The starting design is a nanobody (VHH) aimed at a type II toxin-antitoxin system HicA family toxin from Gammaproteobacteria.

Target: MNAKLDIQKTIEQLQQRKTNLCCEEVKSLLQSLGFEVRDGNRGGHKIFVHRGLPSFLSSSFNCGHGKNPEIKPAYIGKIIQVLKQYHDELEAYLEKTS

Starting nanobody: QVQLQESGGGLVQPGGSLRLSCAASGDDFDDYNVGWYRQAPGHQRELVAVKNVVGIARYTESVKGRFTISRDNARKMVYLQMNSLKPEDTAVYYCNALDLFFSDDSGPYDNYWGQGTQVTVSS

Co-folded model of the target and the binder:
């Protein structure tokens, strides 16, 4: 597995499909990179963390209401920013676990 | 929407210990990242410690090994155990809660702050 390429592909998918991504797709993409996703106390709210990134604490997105709703583009942008900001730590983590 | 109130500050000698407490009121405390910041005269407020919703903690380098952040979600409390205190730890300490969910989906996270509690480390 090439960690750098996998991170790049995930960012590209998020950028290209920004208005067509559903919550379960985003959850699966984050989980494939080692993130943990949990429900918040408020409906539709998701919190994601990563135990292998020393500098990252947590971030979030909102799935909205209903069955597998699309995620608002602002949350996709925030997720992309996390992946870019913590890219080096994430790459190191994925290389260790592959 | 969280209200925070700190307690436990005071005057201690170098090498001493203090435990700061922060009582939170309001809903959804379990969803917040919590933390302690401090501000000394003439300086900007700086991060001391943070703890996320799953219990992962981060500390500024100058306090690692001396300070421990903890939280009790059932009682809505945040704590900072401060050991081996030094004069440079003298500051007003602020409890912080960061709501990971912003109300209009476009803005920054909402920060909530307590009023602060003075810690003075002096002989």
């Amino acid at each position: 597995m090439n960690a750098k390429l996998d991170i790049q592909k995930t960012i590209e998918q998020l950028q290209q499909r920004k208005t067509n991504l559903c919550c379960e797709e985003v959850k699966s993409l984050l989980q494939s990179l080692g993130f943990e996703v949990r429900d918040g106390n408020r409906g539709g709210h998701k919190i994601f963390v990563h135990r292998g990134l020393p500098s990252f604490l947590s971030s979030s997105f909102n799935c909205g209401h209903g069955k597998n709703p699309e995620i608002k583009p602002a949350y996709i942008g925030k997720i992309i920013q996390v992946l870019k900001q913590y890219h080096d730590e994430l790459e190191a983590y994925l290389e260790k676990t592959s | 929407q969280v209200q925070l109130q700190e307690s436990g500050g005071g005057l201690v000698q170098p090498g001493g210990s203090l435990r700061l407490s922060c009582a939170a009121s309001g809903d959804d405390f379990d969803d917040y990242n919590v933390g302690w910041y401090r501000q000394a005269p003439g300086h900007q407020r700086e991060l001391v410690a943070v703890k996320n919703v799953v219990g992962i903690a981060r500390y500024t380098e100058s306090v690692k090994g001396r300070f421990t952040i903890s939280r009790d979600n059932a009682r809505k409390m945040v704590y900072l155990q401060m050991n081996s205190l030094k004069p440079e730890d003298t500051a007003v300490y602020y409890c912080n809660a960061l709501d990971l969910f912003f109300s209009d989906d476009s803005g920054p996270y909402d920060n909530y702050w307590g009023q602060g509690t003075q810690v003075t480390v002096s002989s």

Numbering is sequential along each chain, and all mutations are in the nanobody. Its CDR1 sits against the target's R38 and G40–R42 loop, CDR2 lies along target residues V49–S58, and CDR3 crosses the target's strands to reach the helix bearing Y75 and K78. Structures and binding outcomes alike are computed, and none has been measured.

## Round 1: D31G

In CDR1, D31 forms a salt bridge with target R38, rests against G40 and N41, and hydrogen-bonds to the N41 backbone. Is D31G predicted to bind worse than the starting design?

Prediction: Yes, worse, so D31 stays. The variant cannot be placed reliably on the target, leaving its contacts unknown. Removing the carboxylate probably costs an anchor on this basic patch.

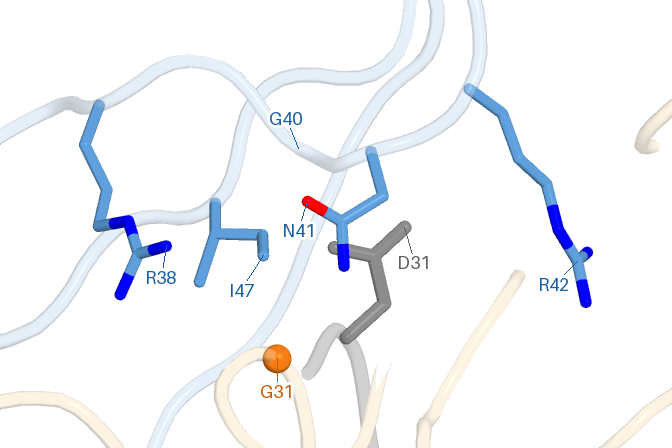
D31G beside target R38, N41 and R42, with the old side chain gray, the new one orange and target residues blue. The close-ups each come from a single predicted structure, whose polar contacts are dashed; the description keeps to bonds found in a majority of the models.

## Round 2: F102P

F102, in CDR3, leans on target Y75 and K78. Would the F102P variant be expected to outcompete the starting design?

Prediction: Yes, plausibly, and it becomes the best design so far. Proline only grazes those residues, while binder D105 gains a backbone hydrogen bond to K78. Proline restricts backbone motion and may hold CDR3 in a suitable shape.

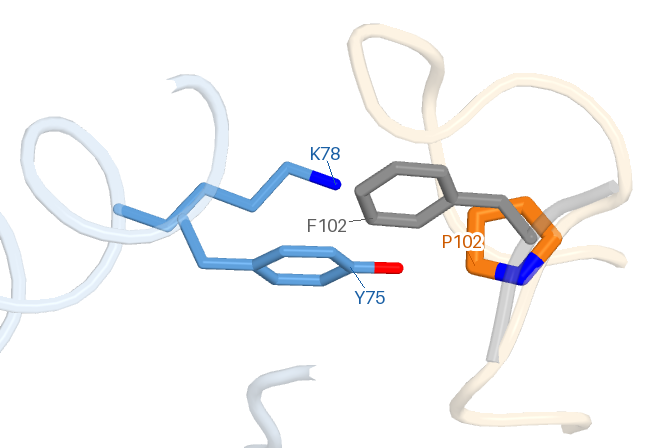
F102P beside target Y75 and K78.

## Round 3: D28F, F101Y, S103N

D28, in CDR1, forms a salt bridge with target R42. In CDR3, F101 contacts target R42, H45, K46, I47 and S60, while S103 has no lasting contact. Do these mutations bring stronger predicted binding than the best design so far?

Prediction: Yes, and all three are carried forward. F28 lies against target N41 and R42, Y101 meets R42, H45 and N62, and N103 remains free. Binder L100 gains a backbone hydrogen bond to target H45, though D105 loses its bond to K78. Aromatic rings may suit arginine's flat face, but the credit is collective.

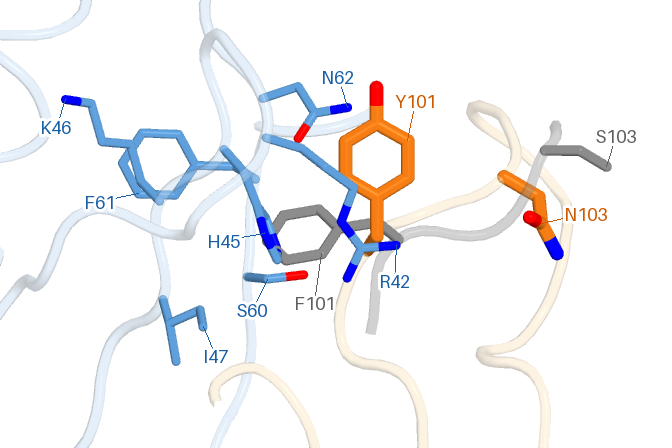
F101Y and S103N with target R42, H45, I47 and N62.

## Round 4: R58K, Y101F, P102R

R58, in CDR2, touches target P54 and hydrogen-bonds to its backbone. Y101 contacts target R42, H45 and N62, and P102 contacts N62 and Y75. Which predicted tag fits this variant: better, worse or tie?

Prediction: Worse, so it is dropped. K58 bonds to the target backbone at L53 and P54, F101 trades N62 for I47 and S60, and R102 sits near the target's positive K78. Repulsion may contribute, though no single mutation can be blamed.

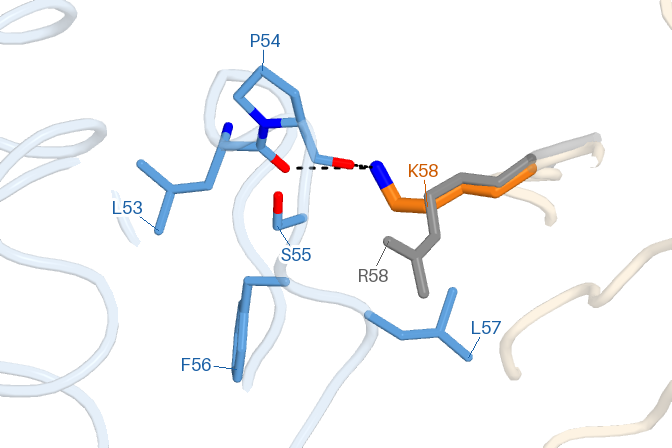
R58K beside the target's L53–L57 loop.

## Round 5: R58K

R58, with its hold on target P54, now changes alone. What does R58K do to predicted affinity?

Prediction: It leaves it about unchanged, and R58 stays. Lysine hydrogen-bonds to the target backbone at L53 and P54 and touches P54 and L57, apparently an adequate substitute. Round 4's loss therefore probably came from CDR3.

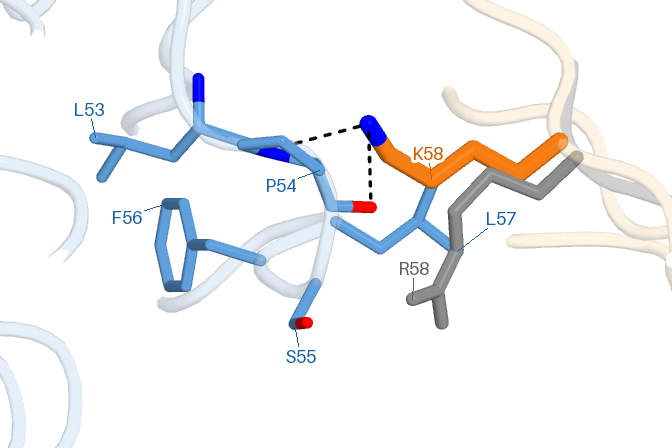
R58K with target L53, P54 and L57.

## Round 6: Y101F

Y101 lies against target R42, H45 and N62, and this mutation removes only its hydroxyl. How does modelled binding shift, if at all?

Prediction: It shifts downward, so Y101 stays. The ring leaves target N62 for K46, I47 and S60. Binder L100 loses its bond to target H45 and its contact with S58, and P102 loses N62. The hydroxyl seems to position the ring in a way that seats its neighbours too.

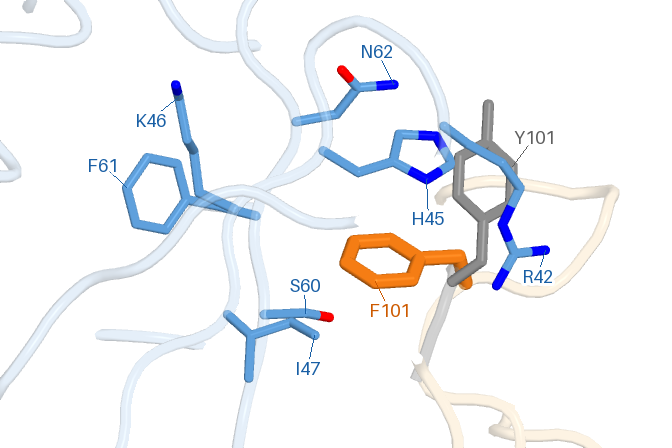
Y101F among target R42, H45, I47, S60 and N62.

## Round 7: V54S, Y101W, P102A

V54, in CDR2, touches target V49. Y101 meets target R42, H45 and N62, and P102 meets N62 and Y75. Is this variant predicted to bind worse than the best design so far?

Prediction: Yes, worse, and it is discarded. S54 keeps target V49 and adds a backbone hydrogen bond to R51, W101 keeps tyrosine's partners, and A102 loses steady contact. Losing proline's rigidity could matter, but its effect is not isolated.

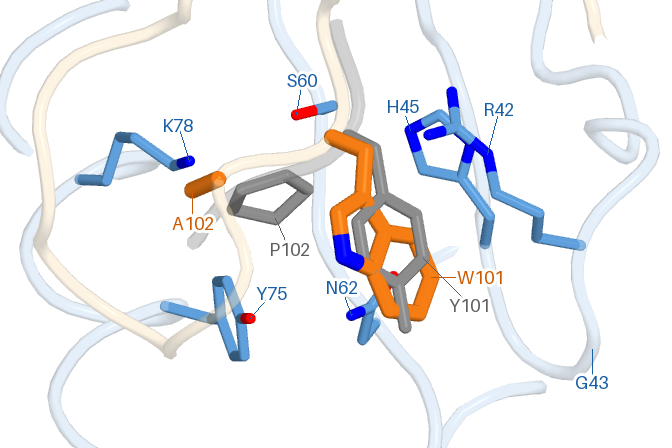
Y101W and P102A with target R42, H45, N62 and Y75.

## Round 8: L100I

L100, in CDR3, nestles against target I47 and S58, and its backbone hydrogen-bonds to H45 and S60. Would L100I be expected to outcompete the best design so far?

Prediction: No, plausibly it would lose by a wide margin, so L100 stays. Isoleucine retains only target I47 and the S60 bond, and binder D31 loses its salt bridge to R38. Branching next to the backbone probably fits poorly against these strands, with effects reaching CDR1.

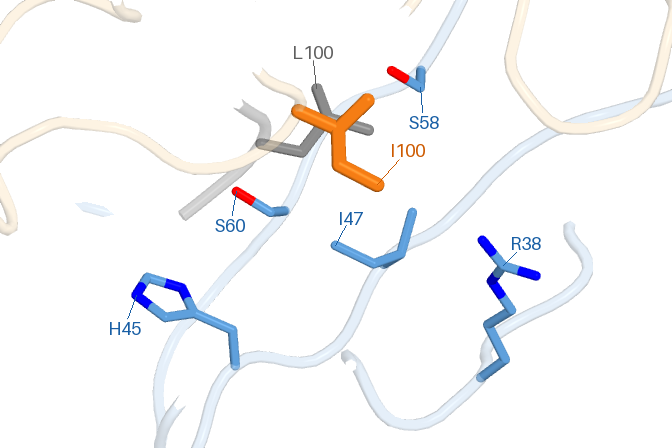
L100I with target H45, I47, S58 and S60.

## Round 9: F28Y, N33H, N52D

F28 rests on target N41 and R42. N33 (CDR1) and N52 (CDR2) both touch target L57, hydrogen-bonding to S58 and the L57 backbone respectively. Do these mutations strengthen predicted binding?

Prediction: No, it weakens, and none is kept. Y28 keeps the same partners, H33 bonds to the target's S58 backbone, and D52 leaves L57 for S58. Binder D31 and V53 lose target R38. Aspartate lacks asparagine's hydrogen-bond donor, one possible cause among several.

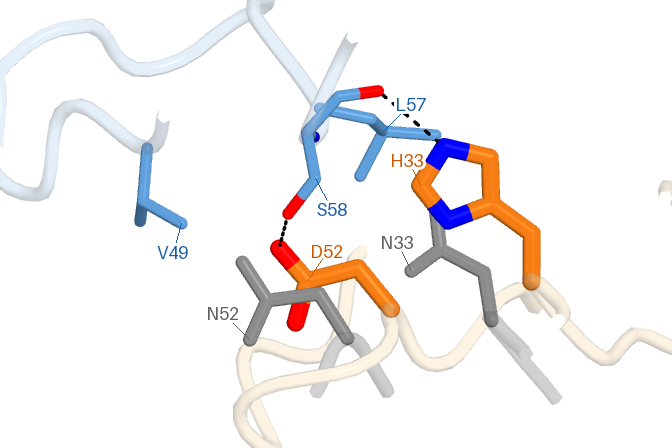
N52D and N33H with target V49, L57 and S58.

## Round 10: N33D

N33 touches target L57 and hydrogen-bonds to S58. Is the predicted tag for N33D better, worse or tie?

Prediction: Better, making this the best design so far. D33 has the same contacts, so they do not explain the gain. A carboxylate may accept the serine's hydrogen bond more strongly or suit the target's many basic residues.

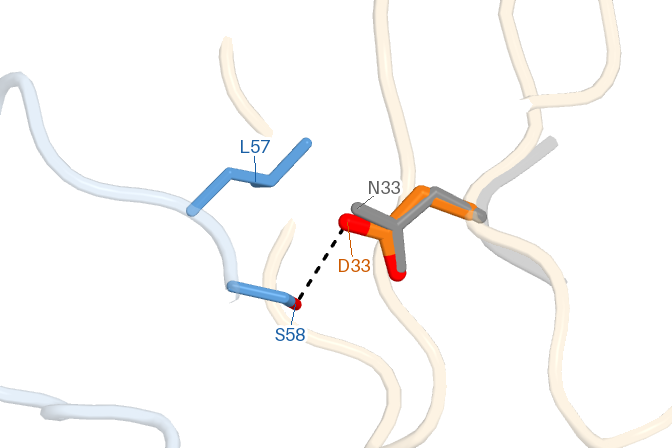
N33D beside target L57 and S58.

## Round 11: V54I

V54 sits against target V49, and isoleucine is slightly larger. What does V54I do to predicted affinity?

Prediction: It leaves it much the same, and V54 stays. I54 reaches target R51 as well as V49, but the extra contact apparently adds little.

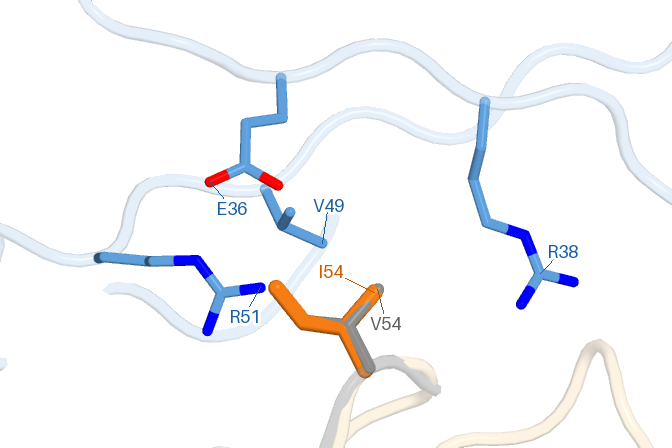
V54I with target V49 and R51.

## Round 12: R58K, D104E, S106G

R58 now hydrogen-bonds to the target backbone at L53, P54 and F56. In CDR3, D104 has no stable partner and S106 brushes target A74. How does modelled binding shift, if at all?

Prediction: It shifts upward, and all three carry forward. K58 keeps the L53 and P54 bonds, E104 takes over binder D105's salt bridge to target K72, and G106 skims A74 and K78. Binder Y101 gains a hydrogen bond to target N62. Since R58K alone tied earlier, glutamate's reach or glycine's flexibility is the likelier cause.

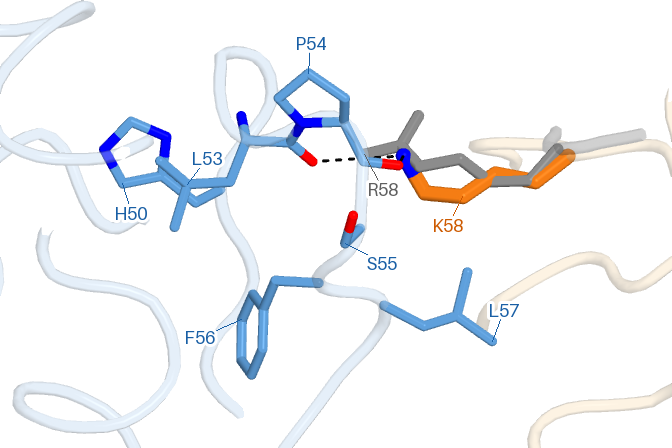
R58K alongside target L53, P54, F56 and L57.

## Round 13: F28W

F28 covers target N41 and R42. Is F28W predicted to bind worse than the best design so far?

Prediction: No, they are comparable, and F28 stays. Tryptophan touches the same residues, suggesting that a larger ring fits but has nothing more to reach.

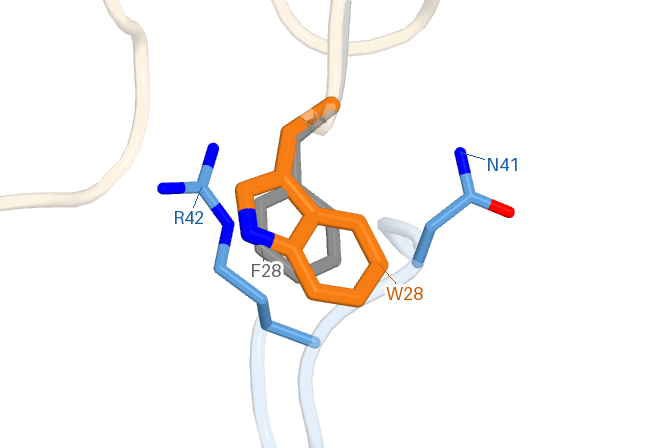
F28W beside target N41 and R42.

## Round 14: K58L

K58 bonds to the target backbone at L53 and P54 and touches P54 and L57. Would K58L be expected to outcompete the best design so far?

Prediction: Plausibly not; they look evenly matched, and K58 stays. Leucine gives up the hydrogen bonds and rests on target S55 and L57. Nonpolar contact may compensate, or this position may contribute little.

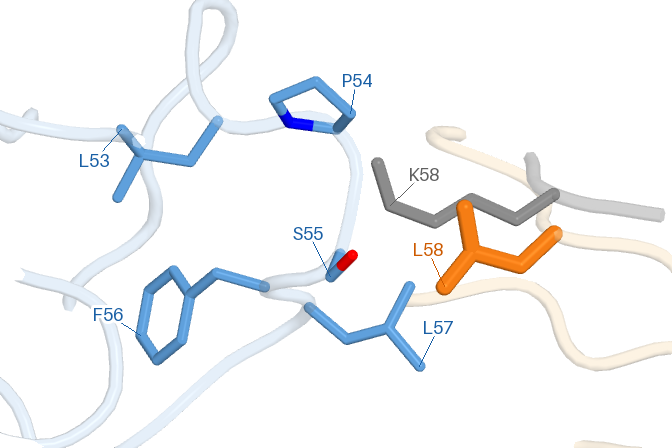
K58L with target P54, S55 and L57.

## Round 15: F28D, K58R, Y101F

F28 lies on target N41 and R42, K58 holds the L53–L57 loop, and Y101 contacts R42 and H45 while hydrogen-bonding to N62. Does restoring their starting residues strengthen predicted binding?

Prediction: No, it weakens greatly, and the variant is dropped. D28 regains its salt bridge to target R42, R58 bonds to the P54 backbone, and F101 leaves N62. Binder D31 loses its salt bridge to R42 and a hydrogen bond to N41. Y101F already hurt alone, and F28D may add to the damage by competing with D31 for R42.

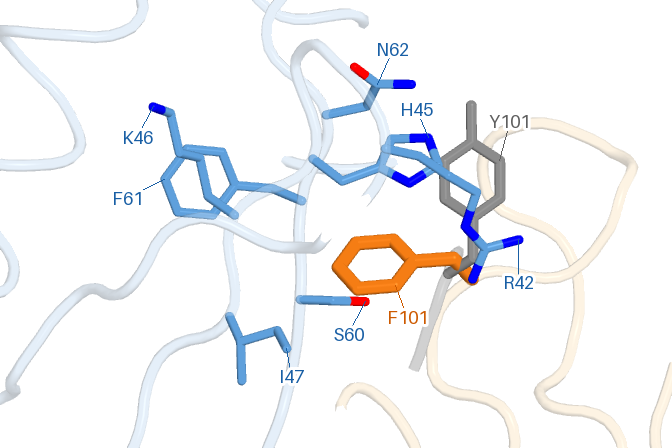
Y101F with target R42, H45, I47 and N62.

## Round 16: F28D, P102I, N103S

F28 contacts target N41 and R42, P102 fits against F61, N62 and Y75, and N103 grazes Y75. Which predicted tag fits: better, worse or tie?

Prediction: Worse, so none is kept. D28 pairs with target R42, I102 lies on Y75 and K78, and the S103 backbone bonds to Y75. Binder Y101 loses packing against target N62, and D31 loses a bond to N41. Losing either the ring or the proline could be responsible.

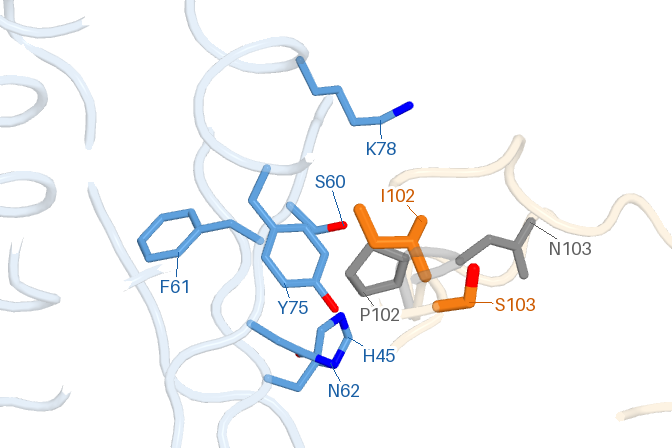
P102I and N103S with target F61, N62, Y75 and K78.

## The overall best and what the target favors

The round 12 design is the overall best, predicted to bind far better than the start through a confidently modelled interface. It carries D28F, N33D, R58K, F101Y, F102P, S103N, D104E and S106G.

Final nanobody: QVQLQESGGGLVQPGGSLRLSCAASGDFFDDYDVGWYRQAPGHQRELVAVKNVVGIAKYTESVKGRFTISRDNARKMVYLQMNSLKPEDTAVYYCNALDLYPNEDGGPYDNYWGQGTQVTVSS

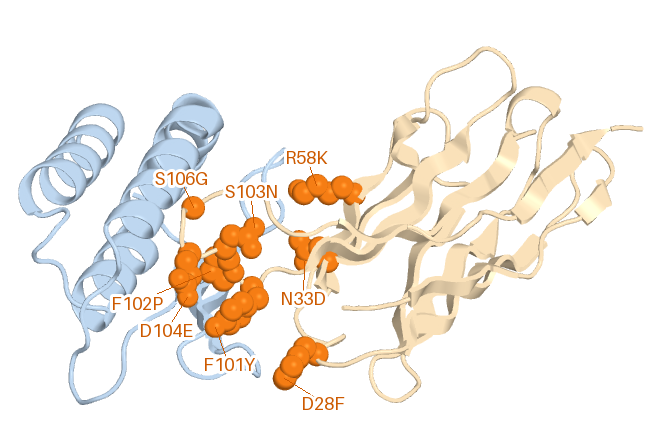
The final complex, with the target pale blue, the nanobody pale orange and side chains that differ from the start as orange spheres.

The predictions favor a CDR3 core of L100 against target I47 and S58, Y101 spanning R42, H45 and N62, and a rigid P102 beside F61 and Y75. Around it they favor acidic side chains, with D31 at target R38 and R42 and D33 at S58. Binder D99 and E104 also pair with target R42 and K72, though neither was tested alone.

At binder position 28, phenylalanine and tryptophan serve equally over target N41 and R42. Position 54 accepts valine or isoleucine, and position 58 accepts arginine, lysine or leucine.

The predictions argue against glycine at 31, phenylalanine at 101 or 102 and, above all, isoleucine at 100. Less certainly, since these changes came in groups, they discourage other replacements for P102, including a positive charge near target K78, and a return to aspartate at 28.